The site on this Nudix hydrolase domain-containing protein offers little greasy surface to bury. Its helices and loops present glutamates and aspartates interspersed with arginines, several neutral polar groups, an isoleucine and a tyrosine. A binder has to displace water from this mixed surface while accommodating charges of both signs.

Target sequence: MESYNKRIPEDRYTEFLKCMPQVSVELFLVDDGKVLLAKRVNKPLRGEWFWPGGRLYRGEKLEEAVHRIAREELSIEVKIEEQLGVYSHFWNESPFENVESVHTVNIVYRVRPVEDVKNINLDDQHEDYKFISEIEPGLHKYVKRYMNDSGIFD

The starting minibinder, 65 residues long: VRPGEDVYAGPAKFSSESDREAESAAFRAALAEARARNPDGKRKLRIRLRRDEDGDLFYEYTLRN

Computed backbone of the complex, before any changes:
Amino acid sequence: MESYNKRIPEDRYTEFLKCMPQVSVELFLVDDGKVLLAKRVNKPLRGEWFWPGGRLYRGEKLEEAVHRIAREELSIEVKIEEQLGVYSHFWNESPFENVESVHTVNIVYRVRPVEDVKNINLDDQHEDYKFISEIEPGLHKYVKRYMNDSGIFD
Amino acid sequence: VRPGEDVYAGPAKFSSESDREAESAAFRAALAEARARNPDGKRKLRIRLRRDEDGDLFYEYTLRN
Repeated sequence: MESYNKRIPEDRYTEFLKCMPQVSVELFLVDDGKVLLAKRVNKPLRGEWFWPGGRLYRGEKLEEAVHRIAREELSIEVKIEEQLGVYSHFWNESPFENVESVHTVNIVYRVRPVEDVKNINLDDQHEDYKFISEIEPGLHKYVKRYMNDSGIFD
Repeated sequence: VRPGEDVYAGPAKFSSESDREAESAAFRAALAEARARNPDGKRKLRIRLRRDEDGDLFYEYTLRN
């Protein structure tokens, strides 16, 4: 089985989303005690700050997905420090008109950059990024939960 | 294909996704080339792992205005 899987046709993918939870991998990227957030351009949470992440492909190992996402979404190499946890997200919206809701199972990895974060270049899924040193009150509940559970700002 | 978008193949190819060192080296080589073509950083970079017609892996990148 090839681990770098091509995207499946949209009609197959949307049918999967309607009846199965999607496994996703998320990057809790920490540099100098600060956490990376990126501003989303797509639903769910269009225009809101969230960390980078994406679909786990069939045949892809978890750590391969971490490196793929870092390379493709941030244009950097990272080192995996730990798996922080596994969380369900329940969304009442999706990027597809025929999909009303999405359930993702998100495997969250703490990672650190192995190069200067000035070298980050976002792909077109995000319009901006920032590093935060404290939990800001306007952040989405899932973002706040991970930061609290990680203890990064304790 | 968008106006003002240029697509390039990175300079290194490798045969197996299990060869972590070859994949990292190919990524770094493609990224270095992309940065050299965009020295002021004003163009948007997208970089993706691809497979060619012979079954070899490489990083493809685009630079967009």

All structures and changes in binding described here are computed predictions, not laboratory measurements. At the start, the binder's first helix lays Phe27 against target Arg71, Ser75, Ile76 and Glu77, while its second strand runs from target Asn121 past Glu72 to Tyr4. Each trial alters the parent sequence, meaning the best design up to that point.

## Trial 1: Arg51Tyr

Arg51Tyr, in the second strand, gives a poorer predicted binder and is dropped. The arginine rests against target Tyr4, whereas the variant cannot be placed reliably. A rigid ring may suit this position less well than a flexible, charged chain.

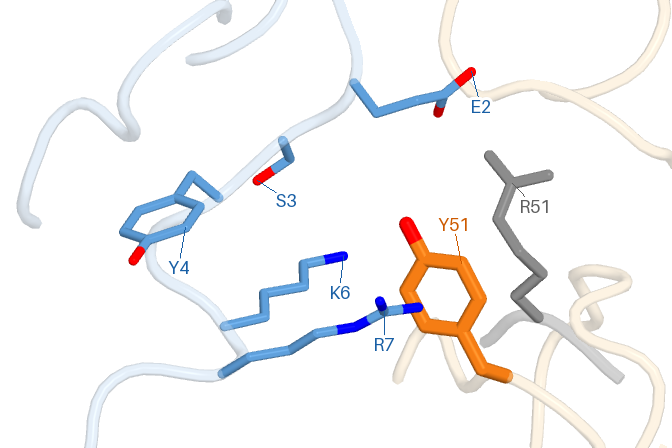
Arg51Tyr, with the old side chain in gray, the new one in orange, and target Glu2, Ser3, Tyr4, Lys6 and Arg7 in blue. Here and below, any dashes link polar atoms that lie close in one sampled model; the description keeps to bonds found in a majority of the models.

## Trial 2: Glu17Leu

With the loop replacement Glu17Leu, the design is a far better predicted binder and becomes the parent sequence. Glu17 hydrogen-bonds to target Ser3 and the backbone of Tyr4, yet the leucine has no lasting partner. Instead the binder shifts: its Asn38 and the backbone of its Arg43 bond to target Asn121, and its Lys44 meets target Leu122, while the salt bridge from its Arg35 to target Glu115 is lost. The gain plausibly comes from this repositioning, or from removing a negative charge near an acid-rich surface.

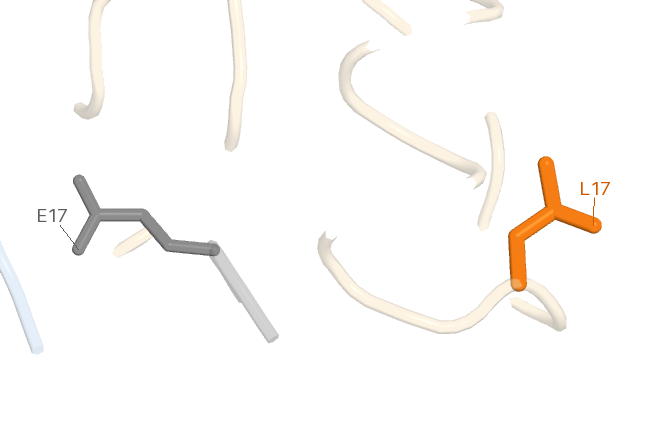
Glu17Leu, with the old binder superposed on the new pose and no target residue near enough to draw.

## Trial 3: Arg46Gln

A far poorer predicted binder results from Arg46Gln in the second strand, so the parent sequence stands. Arg46 forms salt bridges with target Glu72 and Asp123, despite lying near target Arg7. With glutamine, no dependable arrangement emerges, suggesting that this particular pose relies on the charge pairing.

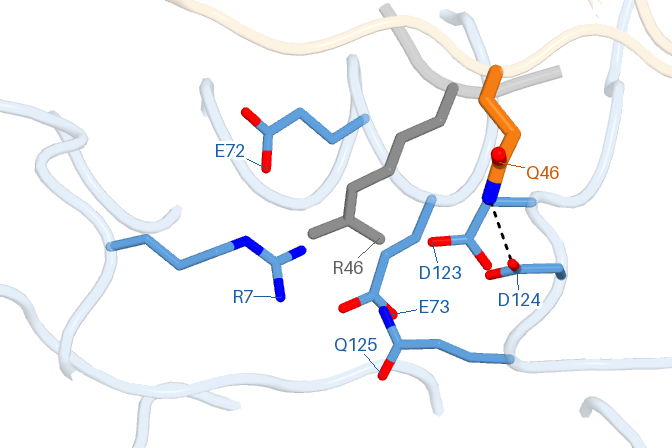
Arg46Gln among target Arg7, Glu72, Glu73, Asp123, Asp124 and Gln125.

## Trial 4: Arg50Gln

Arg50Gln leaves predicted binding essentially unchanged and is not kept. This second-strand arginine only grazes target Asn5, and glutamine makes no persistent contact, so the charge appears to contribute little.

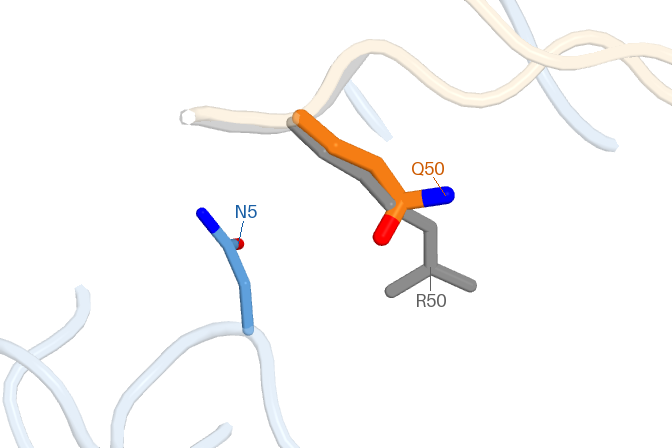
Arg50Gln beside target Asn5.

## Trial 5: Phe27Leu + Arg46Tyr

The variant Phe27Leu + Arg46Tyr is a far poorer predicted binder and is discarded. It shrinks the helix side chain covering target Arg71 and Ser75 through Glu77, and removes the strand charge paired with target Glu72 and Asp123. Its placement on the target is uncertain, and either replacement, or both, could be responsible.

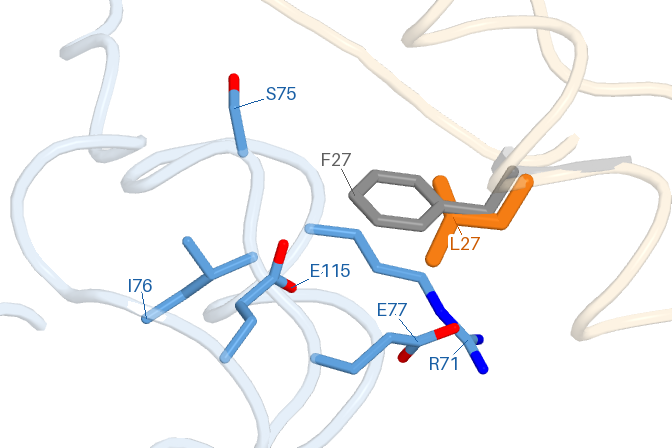
Phe27Leu, with the variant superposed on the earlier pose, near target Arg71, Ser75, Ile76, Glu77 and Glu115.

## Trial 6: Leu31Ile + Leu49Ile

Leu31Ile + Leu49Ile makes a comparable predicted binder, and both leucines stay. In the first helix, either side chain at position 31 just brushes target Ser75. In the strand, Ile49 loses the leucine's contact with target Arg71, while binder Arg35 gains bonds to target Glu115 and the Ser75 backbone. These changes may offset one another.

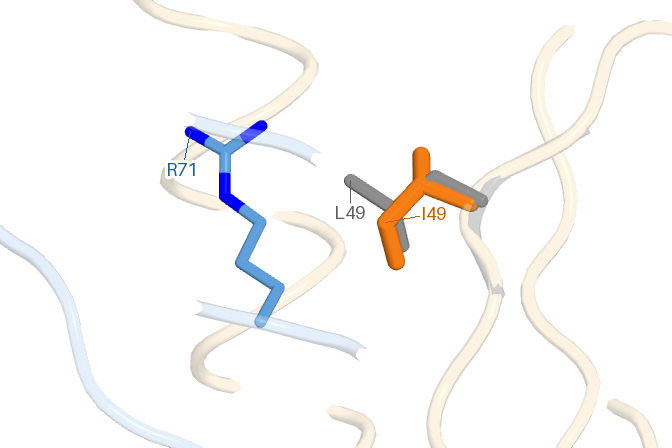
Leu49Ile beside target Arg71.

## Trial 7: Leu17Arg + Leu45Phe

Together, Leu17Arg + Leu45Phe yield a better predicted binder, and both carry forward. Where the loop leucine has no steady partner, Arg17 forms a salt bridge with target Glu60, bonds to the backbone of Glu64 and lies against Tyr4, though it also approaches the target's positive Arg68 and Arg71. In the strand, Phe45 keeps the contact with target Asn121 but lacks Leu45's backbone bonds to target Leu122 and Asp123.

The binder moves again, pairing its Arg20 with target Glu63 and its Arg46 with target Asp124. The new contacts of Arg17 are an attractive explanation, but the trial does not separate the two replacements.

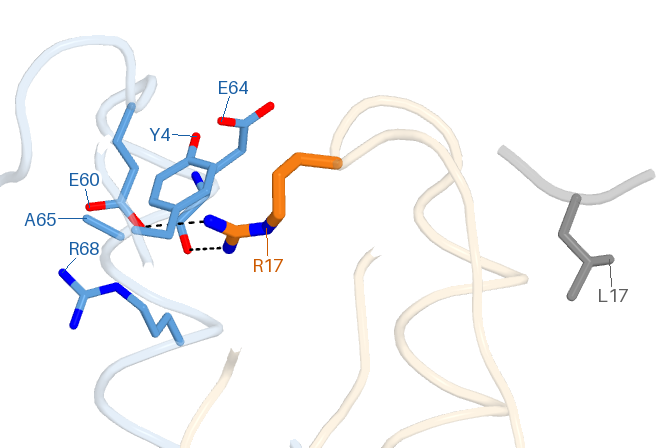
Leu17Arg, with the old binder superposed on the new pose, near target Tyr4, Glu60, Glu64, Ala65 and Arg68.

## Trial 8: Arg20Met

Arg20Met, in the first helix, is about as good a predicted binder as the parent sequence, which is retained. A salt bridge to target Glu63 gives way to a glancing contact with target His67, and binder Arg50 settles against target Asn5. That bridge seems dispensable.

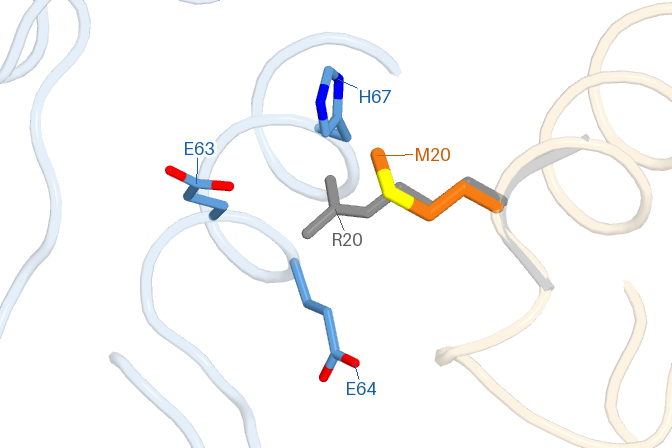
Arg20Met near target Glu63, Glu64 and His67.

## Trial 9: Glu23Pro

Glu23Pro produces a far poorer predicted binder and is rejected. From the first helix, Glu23 lies along target Arg71 and forms a salt bridge with it, while proline scarcely reaches it. Losing the charge pair is a likely cause, and proline, lacking a backbone amide hydrogen, may also disturb the helix.

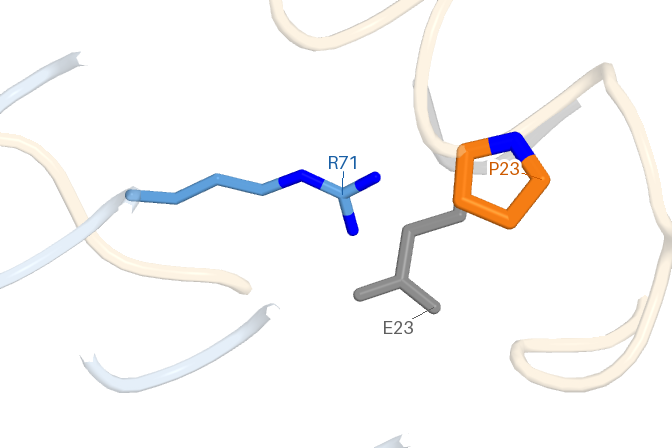
Glu23Pro beside target Arg71.

## Trial 10: Glu23Gln

The design with Glu23Gln is also a far poorer predicted binder, so glutamate remains. Glutamine is similar in size, suits a helix and still touches target Arg71, but it cannot form the salt bridge. New bridges from binder Arg17 to target Glu64 and binder Arg48 to target Glu72 do not compensate. Taken with the proline result, this points to the negative charge as the important feature.

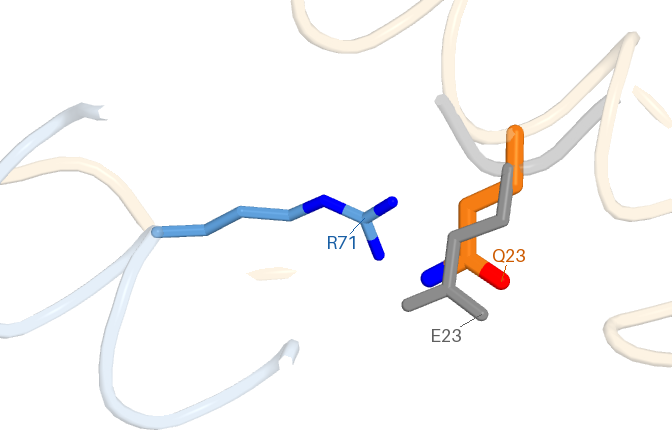
Glu23Gln beside target Arg71.

## Trial 11: Leu49His + Arg51Phe

Leu49His + Arg51Phe, both in the second strand, make a far poorer predicted binder and are set aside. His49 preserves the contact with target Arg68 and the backbone bond to target Glu72, and even adds a hydrogen bond to that glutamate. Phe51 only skims target Ser3 through Asn5, losing the arginine's salt bridge to target Glu2 and backbone bond to Asn5. Binder Tyr59 also loses its hydrogen bond to target Arg71. A penalty for a ring at position 51 would agree with trial 1, although the histidine may share the blame.

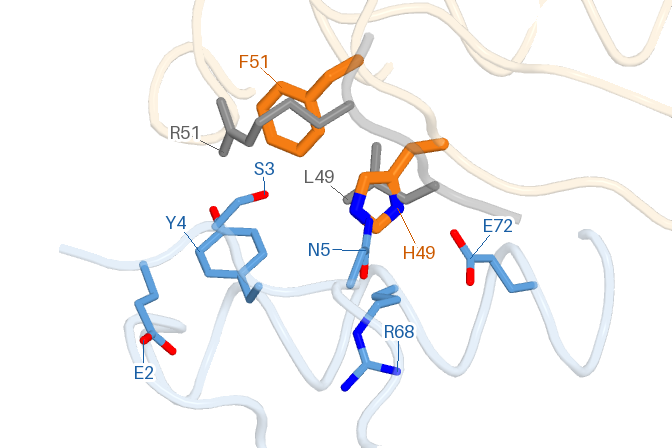
Leu49His + Arg51Phe with target Glu2, Ser3, Tyr4, Asn5, Arg68 and Glu72.

## Trial 12: Arg17Pro + Ser24Ala + Phe45Leu

Combining Arg17Pro + Ser24Ala + Phe45Leu gives a far poorer predicted binder, and none is adopted. The replacements remove the loop charge facing target Glu60, the helix hydroxyl bonded to target Glu77 and the strand ring against target Asn121. The variant has no trustworthy pose, and the damage cannot be apportioned among them.

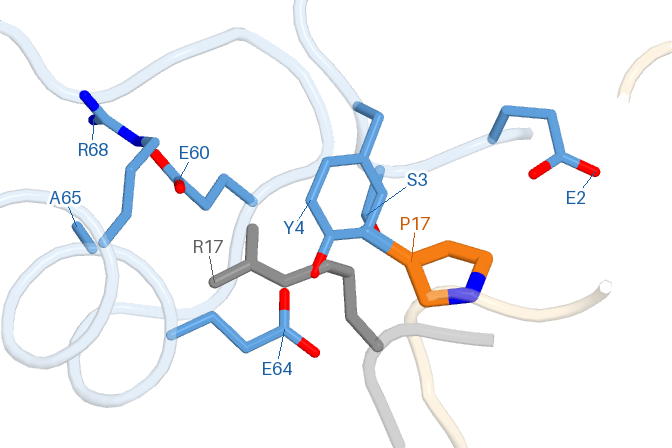
Arg17Pro with target residues including Tyr4, Glu60, Glu64 and Arg68.

## Trial 13: Arg20Met + Arg46Gln + Leu57Phe

Arg20Met + Arg46Gln + Leu57Phe is a better predicted binder and takes over as the parent sequence. In the third strand, Phe57 packs against target Tyr4, which leucine hardly reaches. Met20 again gives up the bridge to target Glu63, and Gln46 stays against target Asp124 without a salt bridge.

Since Arg20Met alone is neutral, the aromatic contact is a plausible source of the gain, but it is not isolated from Arg46Gln. That replacement, so costly in trial 3, may be tolerated now because the shifted binder no longer uses Arg46 to hold target Glu72 and Asp123.

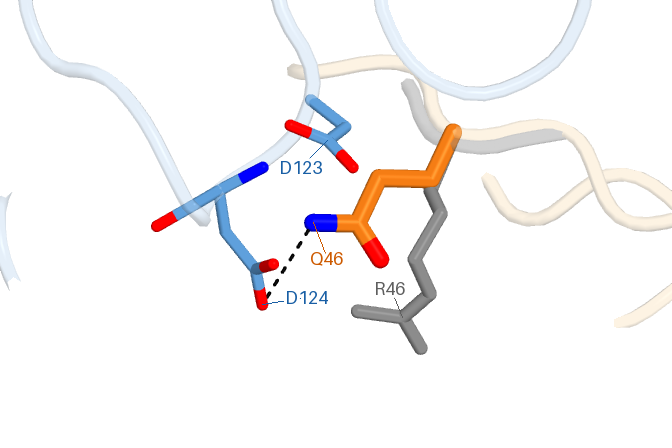
Arg46Gln beside target Asp123 and Asp124.

## Trial 14: Ser24Tyr

Ser24Tyr, in the first helix, leaves a far poorer predicted binder and is not carried forward. Serine hydrogen-bonds to target Glu77, whereas tyrosine merely leans on it. The much longer side chain probably carries its hydroxyl beyond the position that the bond requires.

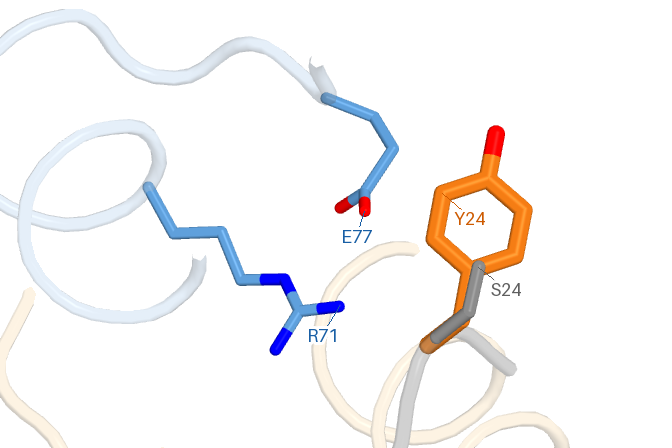
Ser24Tyr near target Arg71 and Glu77.

## Trial 15: Tyr59Phe

A better predicted binder comes from Tyr59Phe in the third strand, and the replacement joins the parent sequence. The ring stays against target Arg71 but loses its hydrogen bond, while binder Arg50 gains one to the backbone of target Tyr4. The local contacts alone do not explain the improvement. Perhaps the hydroxyl costs more to strip of water than its bond returns, or its removal lets the neighbouring strand settle.

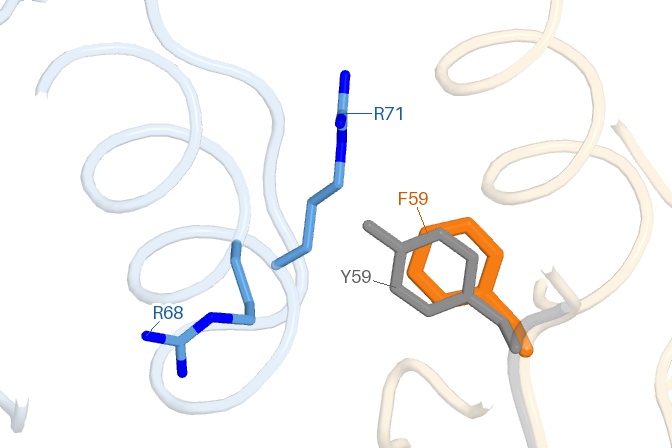
Tyr59Phe near target Arg68 and Arg71.

## Trial 16: Arg48Gln + Leu49Phe

With Arg48Gln + Leu49Phe in the second strand, the design is a poorer predicted binder, and the parent sequence holds. Gln48 loses the salt bridge to target Asp123 and most of the contact with target Glu72. Phe49 keeps the backbone bond to target Glu72 and the contact with Arg68, but no longer meets Tyr4. Hydrogen bonds from binder Gln46 and Arg50 also disappear, so the pair may unsettle the strand as a whole.

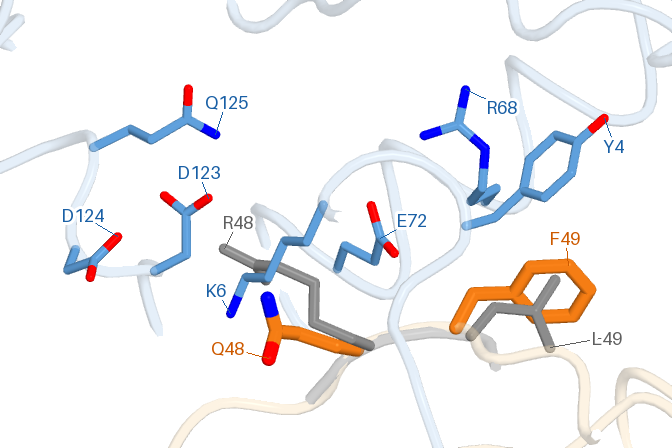
Arg48Gln + Leu49Phe with target residues including Tyr4, Arg68, Glu72, Asp123 and Asp124.

## Trial 17: Asp52Arg

Asp52Arg is neither a clearly better nor a clearly poorer predicted binder, and is not retained. This second-strand aspartate makes only marginal contact with target Asn5, and arginine finds no stable partner. Binder Arg48 gains a bridge to target Asp124 and binder Arg51 meets target Tyr4, without evident benefit.

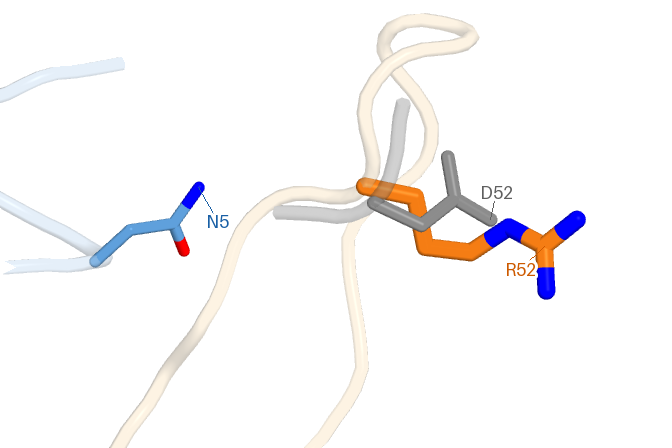
Asp52Arg beside target Asn5.

## The resulting design

The best design overall comes from trial 15: VRPGEDVYAGPAKFSSRSDMEAESAAFRAALAEARARNPDGKRKFQIRLRRDEDGDFFFEYTLRN

It carries Glu17Arg + Arg20Met + Leu45Phe + Arg46Gln + Leu57Phe + Tyr59Phe and is a far better predicted binder than the starting design, with a confidently modelled interface.

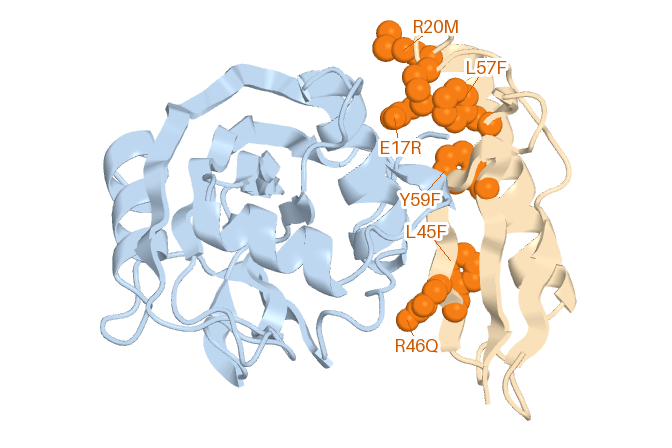
The final complex, with the target in pale blue, the binder in pale orange and side chains that differ from the start as orange spheres.

## What the predictions favor

On the binder's helix, the predictions favor a negative charge at position 23 for target Arg71 and a small hydrogen-bonding side chain at 24 for target Glu77. Phenylalanine is preferred to tyrosine at strand position 59, also against target Arg71. Each of these preferences rests on single replacements.

Evidence from combined replacements is less direct. It supports binder Phe27 over target Arg71 and Ser75 through Glu77, Phe45 against target Asn121, and Phe57 against target Tyr4. It also supports Arg17 reaching target Glu60, Arg48 pairing with target Asp123, and Leu49 between target Tyr4 and Arg68. Backbone hydrogen bonds from binder positions 45, 49 and 51 tie the second strand to target Asn121, Glu72 and Asn5, respectively.

The predictions disfavor glutamate at binder position 17, loss of the charge at 23, a bulky ring at 24 and aromatic replacements for Arg51. Positions 20, 50 and 52 tolerate the changes tried, while the need for arginine at 46 appears to depend on the pose. Salt bridges on this surface differ widely in predicted value, so each deserves another look whenever the binder shifts.